Minibinder design against a DUF6575 domain-containing protein

The target is a DUF6575 domain-containing protein from Chloroflexota.

Target sequence: MLSEIKGTLLPKPPLRRLSLDLVLDYYDRPRILLERDPEGQLYLVWWSDEDGDLERWICLPLGKSRLLAISSGAMSPREAMDNPEDGYLLAVDTDTTDTIVRAVKTTTAAFPQDALPRPEATLIIPMPVSL

Starting binder sequence: MTLRELRKIMRQVKKVVKKKGFTLETLEEVADDVVKILERNGFEVTDKSVNPDEDDRSATVEAREVSNPGISQSITVEKGGRLRLLYQNTSHNQ

Predicted starting complex, target first:
Amino acid sequence: MLSEIKGTLLPKPPLRRLSLDLVLDYYDRPRILLERDPEGQLYLVWWSDEDGDLERWICLPLGKSRLLAISSGAMSPREAMDNPEDGYLLAVDTDTTDTIVRAVKTTTAAFPQDALPRPEATLIIPMPVSL
Amino acid sequence: MTLRELRKIMRQVKKVVKKKGFTLETLEEVADDVVKILERNGFEVTDKSVNPDEDDRSATVEAREVSNPGISQSITVEKGGRLRLLYQNTSHNQ
Repeated sequence: MLSEIKGTLLPKPPLRRLSLDLVLDYYDRPRILLERDPEGQLYLVWWSDEDGDLERWICLPLGKSRLLAISSGAMSPREAMDNPEDGYLLAVDTDTTDTIVRAVKTTTAAFPQDALPRPEATLIIPMPVSL
Repeated sequence: MTLRELRKIMRQVKKVVKKKGFTLETLEEVADDVVKILERNGFEVTDKSVNPDEDDRSATVEAREVSNPGISQSITVEKGGRLRLLYQNTSHNQ
């Protein structure tokens, strides 16, 4: 069982179904994604950890300017997560059917360091994504 | 498309590669199976290419979703059966 992440537990269902805009990194499984909700809100979705049948994802809401800063390399994913535009990020646990079983509104302070992007890592997004 | 739907496709590809292996003798058959998987899942294949070189053997299949041509993906099977994926949805670009 994944360790508990401190924060505000969201009600069920915790998120609307996200649609996939881009797979940014795939290694054995999807690792880094760009997803969008039905209202057009964009999320950077980052695989964080797993234990047994559960996977933990970090979901960071992104606005247009933050997406541009990350995609150009001017801001790292870690900086964006440490300084979220809306003051939070989501820790989302999914089961083997990719169903969300828990979502917590939280910050990076709640995560072990090895479950977060390395501070020096950059992410290049070469596709023309618009909000 | 959703992450769940994408993972369903990739699980089917993994199963084919595991069953048949990815060798000089099987790479064409594996590439053809990937084409069939994508077609079964609502994609139109736009390119298939294979590299039989023993040091960087690969098969790449590119496809677009029939119902939403702004959705495209490229699945590559590499030496050792490793999978790579590119996926893009440009239907939000106006």

Every structure and binding outcome here comes from prediction, and none has been measured.

Round 1 makes the swap L85Q in the binder's fourth strand, and predicted binding is weaker. The leucine lies against target V23 and Y26, whereas the glutamine variant cannot be placed reliably. A polar amide is probably a poor match for that hydrophobic patch. The starting design remains the running best.

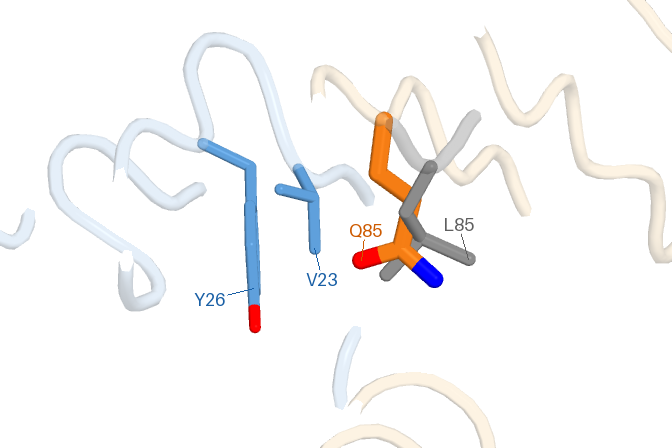
L85Q beside target V23 and Y26, with the old side chain in gray, the new one in orange and target residues in blue. Throughout, dashed lines are the polar contacts of just the one model drawn; the text goes by what most predictions agree on, which may be fewer bonds.

Round 2 combines L3I and R7Y in the first helix, L85I in the fourth strand and Q88Y in the following loop. The modelled interface deteriorates sharply. Beforehand, binder L3 touches target P30, L33 and W57, binder R7 forms salt bridges with target E55 and D98, and binder L85 and Q88 cover target V23, Y26 and L22. The variant's position is too uncertain to read new contacts. Tyrosine cannot replace arginine's charge, but any of the swaps could be responsible, and all are dropped.

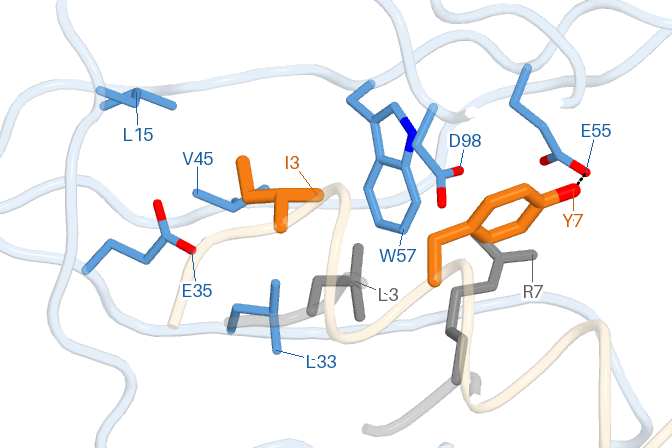
L3I and R7Y with target residues including L33, E55, W57 and D98.

Round 3 tries H92W in the fifth strand, and the modelled interface improves. The histidine touches target R36 and hydrogen bonds through its backbone to target S130. Tryptophan spreads across target D21, L22, L34, L67 and M127, with a backbone hydrogen bond to R36. Elsewhere, binder R82 gains a hydrogen bond to target Y27, and binder N93 loses its bond to target S130. The larger ring plausibly buries hydrophobic surface that histidine cannot reach. H92W is carried forward.

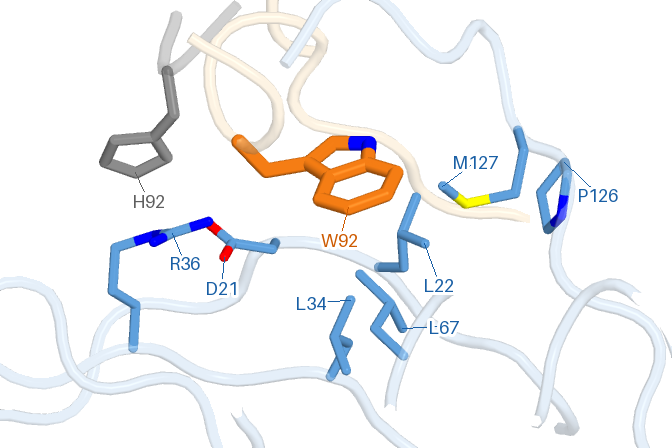
H92W with target residues including L22, L34, R36, L67 and M127.

Round 4 applies L85Q to this new running best, and the modelled interaction gets weaker. Glutamine keeps the leucine's contact with target Y26 but loses V23, which supports the idea that this site prefers a nonpolar side chain. Binder K14 gains a hydrogen bond to the backbone of target D28, apparently without making up the loss. Leucine stays.

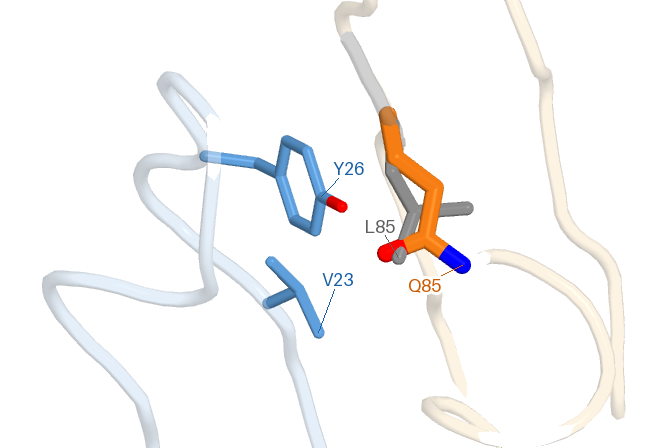
L85Q next to target V23 and Y26.

Round 5 brings together R4A and R11D in the first helix, R57Y in a loop and I75V in the third strand. Predicted binding is essentially unchanged. Binder R4 hydrogen bonds to target T99 and the backbone of T97, while alanine simply touches target D98. The other swapped positions make no persistent contact before or after. The R4 bonds seem dispensable, although the swaps could be offsetting each other. None is kept.

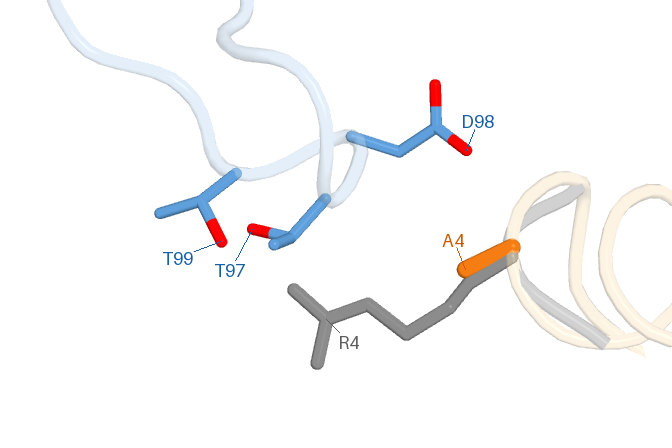
R4A near target T97, D98 and T99.

In round 6, the swaps are R4K and R7F in the first helix, L83Y in the fourth strand and Q94Y at the C-terminus, and predicted binding is much weaker. In the running best, binder R4 bonds to target T97 and T99, binder R7 pairs with target E55 and D98, the backbone of binder L83 bonds to target D28, and binder Q94 has no lasting partner. No dependable arrangement emerges for the variant. Losing the positive charge at position 7 is a possible cause, but it is not isolated. The set is discarded.

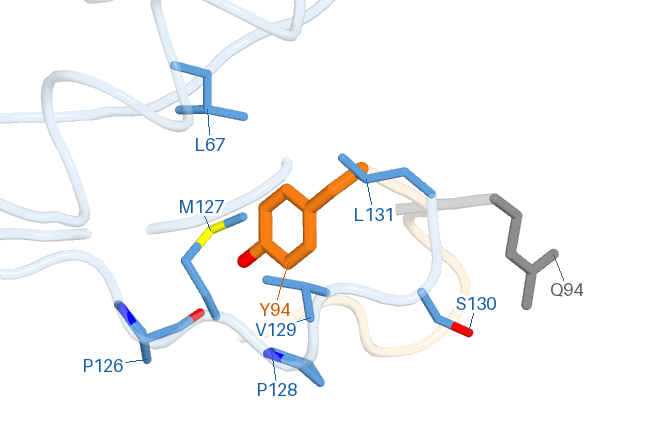
Q94Y laid onto the earlier design's pose, near target L67 and the stretch from P126 to L131.

Round 7 tests L3M and R7F in the first helix with R82E and L83M in the fourth strand. The modelled interaction gets far weaker. The original residues meet target P30 and L33 (binder L3), E55 and D98 (binder R7), Y27 (binder R82) and D28 (binder L83), and the prediction cannot settle on a placement for their replacements. Removing two arginines and adding a glutamate may suit this acidic surface badly, though the individual effects cannot be separated. The running best stands.

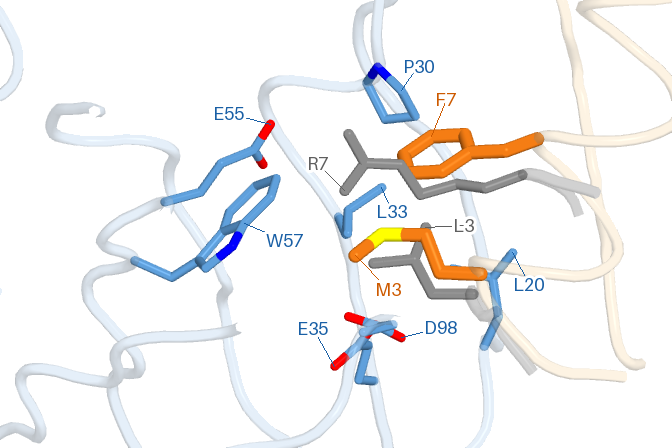
L3M and R7F with target residues including P30, L33, E55 and D98.

Round 8 introduces Q73Y in the third strand, and the modelled interface deteriorates. Neither glutamine nor tyrosine holds a contact with the target in this pose, and the only gain is that binder R4 touches target T97. The contacts do not explain the decline, and the swap is left out.

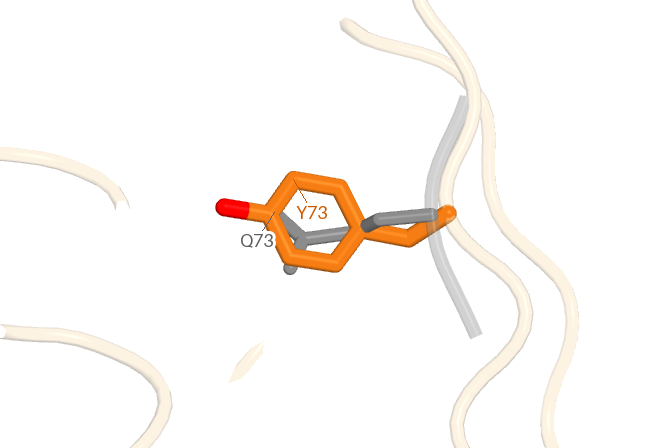
Q73Y, with no target residue close enough to be drawn.

With I71Q in a binder loop, round 9 gives weaker predicted binding. Neither side chain engages the target consistently. Binder Y87 loses its hydrogen bond to the backbone of target L20, and binder K14 gains one to the backbone of target D28. Any effect is probably indirect, perhaps through the shape of the loop. Isoleucine is retained.

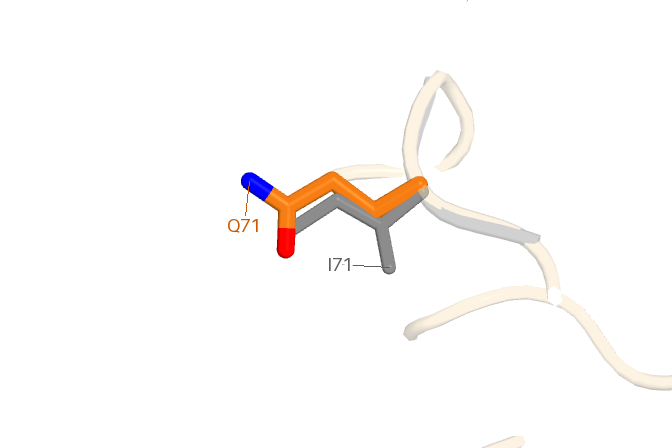
I71Q, with no target residue near enough to show.

Round 10 makes Y87F in the fourth strand, and the modelled interaction stays about the same. Phenylalanine keeps the tyrosine's contacts with target L20, D21, L22 and V23, including the backbone pairing with V23. Only the hydrogen bond to the L20 backbone disappears, so the hydroxyl seems to add little. The running best keeps its tyrosine.

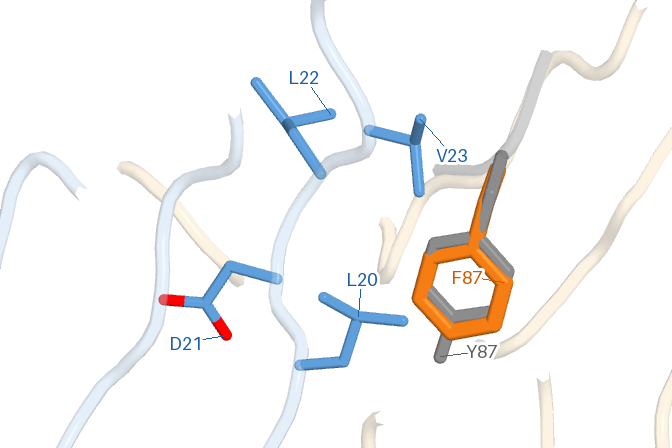
Y87F against target L20, D21, L22 and V23.

Round 11 swaps the same residue for alanine, Y87A, and predicted binding is weaker. Without the ring the binder shifts, leaving alanine against target L22 and P126. Backbone bonds from binder M1, position 87 and N89 to target L20, V23 and D21, respectively, are lost. In exchange, binder R84 forms a salt bridge with target D25, binder L85 pairs its backbone with target Y26, and binder L6 moves from target L20 to V23. Taken with Y87F, this suggests that the ring holds the original pose in place. The swap is not kept.

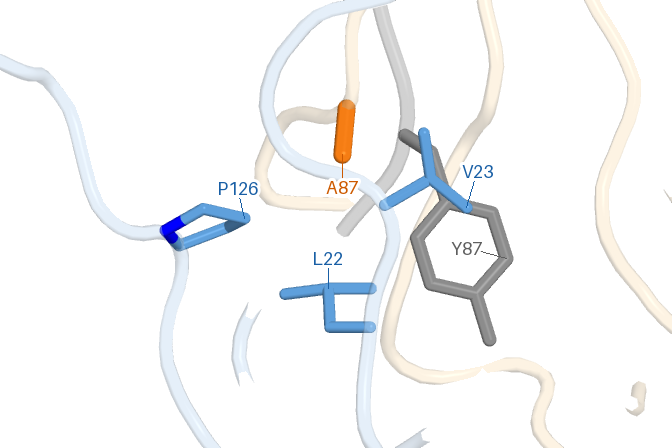
Y87A near target L22, V23 and P126, with the old binder laid onto the new pose.

Round 12 tries K14R in the first helix, with no real change in predicted binding. Lysine only grazes target D28, whereas arginine hydrogen bonds to its backbone. That bond may be worth little because water can satisfy the same groups. Lysine stays.

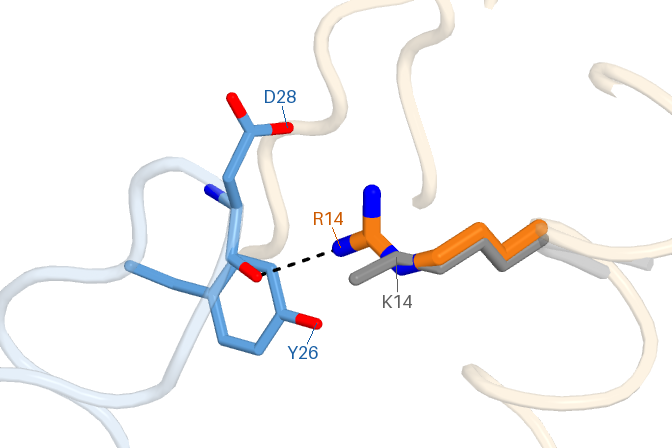
K14R beside target Y26 and D28.

Round 13 makes W92R in the fifth strand, and the modelled interface deteriorates. Tryptophan's spread over target D21, L22, L34, L67 and M127 gives way to a glancing contact with S130. Arginine is long but charged, so, along with the earlier histidine, it suggests that a broad nonpolar face matters here. Tryptophan is retained.

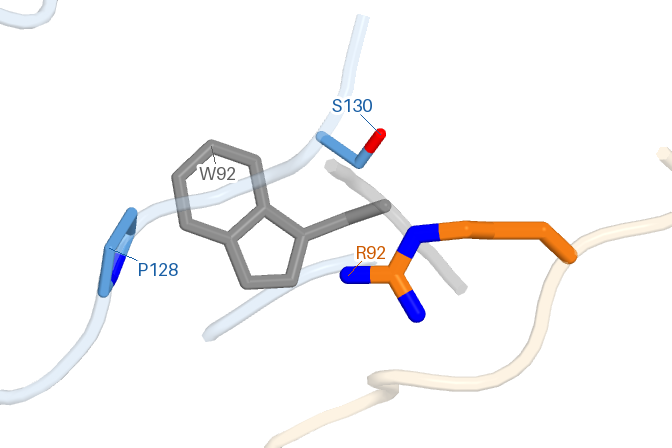
W92R near target P128 and S130, with the old binder laid onto the new pose.

Round 14 combines N68K and G70R in a loop with L86Q and Y87A in the fourth strand. Predicted binding is much stronger. Binder positions 68, 70 and 86 previously had no stable partners. Now K68 hydrogen bonds to the backbone of target L20, R70 touches target P128, and Q86 lies against target D25 and hydrogen bonds to it. The binder shifts, again giving up backbone bonds to target L20 and D21, and binder I71 reaches target L22. Binder A87 meets target L22 and P126 as in round 11, but this time keeps the backbone pairing with V23.

Since Y87A alone weakens predicted binding, the accompanying swaps probably support the shifted pose, though none can be credited individually. All four enter the running best.

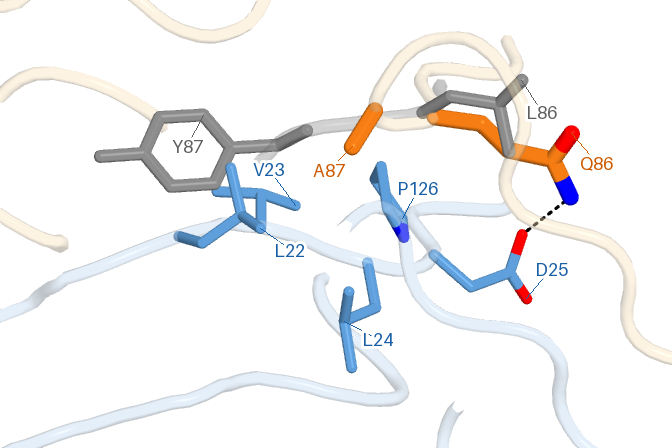
Y87A and L86Q by target L22 through D25 and P126, with the old binder laid onto the new pose.

Round 15 returns to Q73Y in the third strand, and the modelled interaction gets stronger. In the shifted pose, glutamine just brushes target L22 and V23. Tyrosine rests against both and hydrogen bonds to the V23 backbone. Binder E78 also gains a hydrogen bond to target Y27, while binder R70 leaves target P128 and binder Q86 sits less closely against target D25. The likely difference from round 8 is that the ring now has a hydrophobic surface within reach. Q73Y is carried forward.

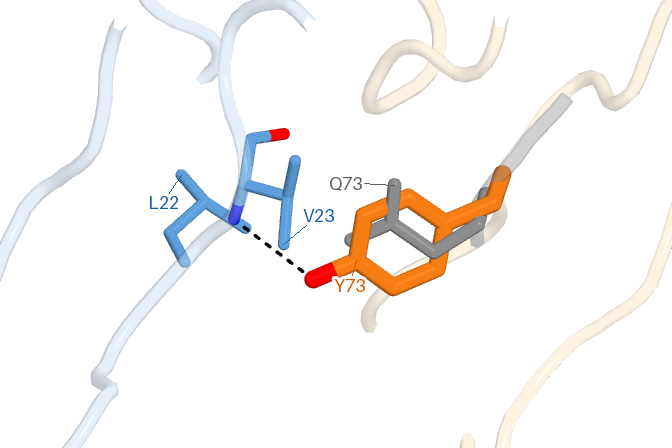
Q73Y against target L22 and V23.

Round 16 tests R84T in the fourth strand, and predicted binding is weaker. Threonine still touches target Y27 but cannot make the arginine's salt bridge with target D25. Binder E78, A87 and T90 also lose their links to target Y27, the V23 backbone and L24, respectively. New contacts from binder K68, R70 and A87 apparently do not compensate. The salt bridge may help keep the strand aligned, and arginine stays.

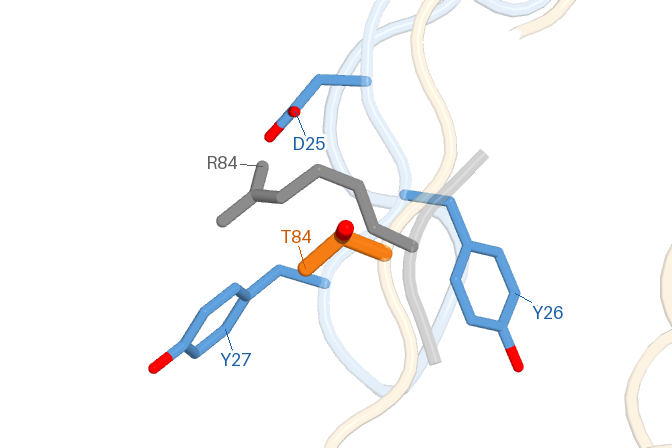
R84T beside target D25, Y26 and Y27.

Round 17 makes L3Y in the first helix, and the modelled interface deteriorates severely. Tyrosine touches the same target residues as leucine, P30, L33 and D98, while binder R7 loses contact with target P30 and binder K14 gains a bond to the target D28 backbone. The bulkier ring may crowd the helix, but these modest changes do not explain so large a decline. The swap is dropped.

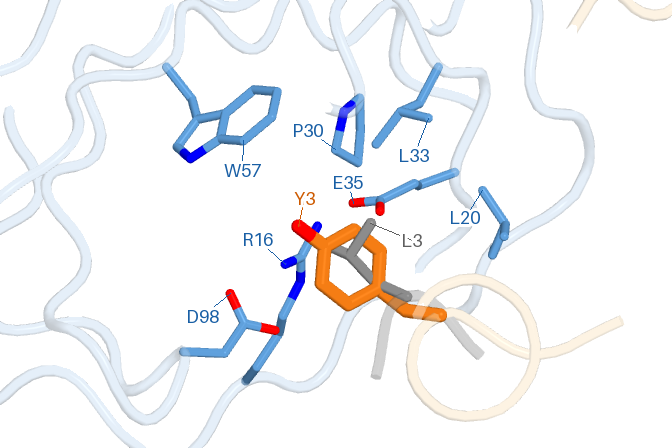
L3Y with target residues including P30, L33, W57 and D98.

The overall best is the round 15 design, which carries N68K, G70R, Q73Y, L86Q, Y87A and H92W. Its predicted binding is much stronger than the starting design's, and its interface is modelled with confidence.

Final binder sequence: MTLRELRKIMRQVKKVVKKKGFTLETLEEVADDVVKILERNGFEVTDKSVNPDEDDRSATVEAREVSKPRISYSITVEKGGRLRLQAQNTSWNQ

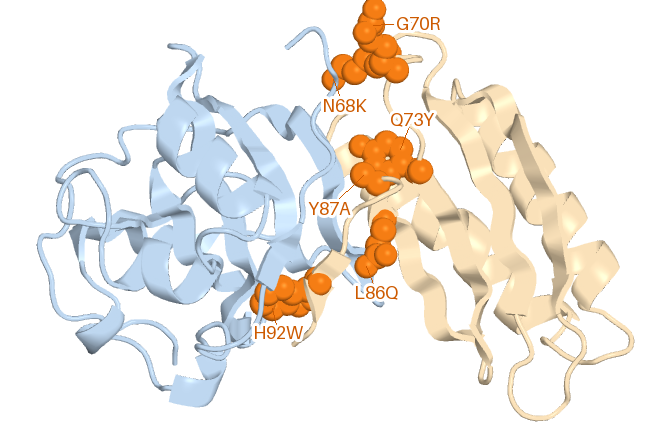
The whole final complex, with the target in pale blue, the binder in pale orange and side chains that differ from the start as orange spheres.

The predictions favor a binder strand running along target V23 to D28, with backbone hydrogen bonds from binder positions 83, 85 and 87. Along it, they favor arginine at 84 for target D25 and a nonpolar leucine at 85 for target V23 and Y26. In the final pose, binder I71, Y73 and A87 gather around target L22, binder Q86 bonds to target D25, and binder E78 and R82 meet target Y27. On the helix, the best design keeps leucine at 3 against target P30 and L33, and L6 and M10 against target Y26. It also keeps arginine at 7 for target E55 and D98, although that residue is never swapped alone.

Position 92 favors a large aromatic side chain. In the final model, the tryptophan occupies a different, largely hydrophobic site from round 3, formed by target I32, W46, P77, P117 and A121 to L123, and binder S91 and N93 pair their backbones with target I124 and T122.

The predictions argue against tyrosine at binder position 3, glutamine at 71 or 85, threonine at 84 and arginine at 92, and every combination with an aromatic at 7 fares poorly. Alanine at 87 is favored only together with the swaps at 68, 70 and 86, and tyrosine at 73 only once the pose brings it within reach of target L22 and V23.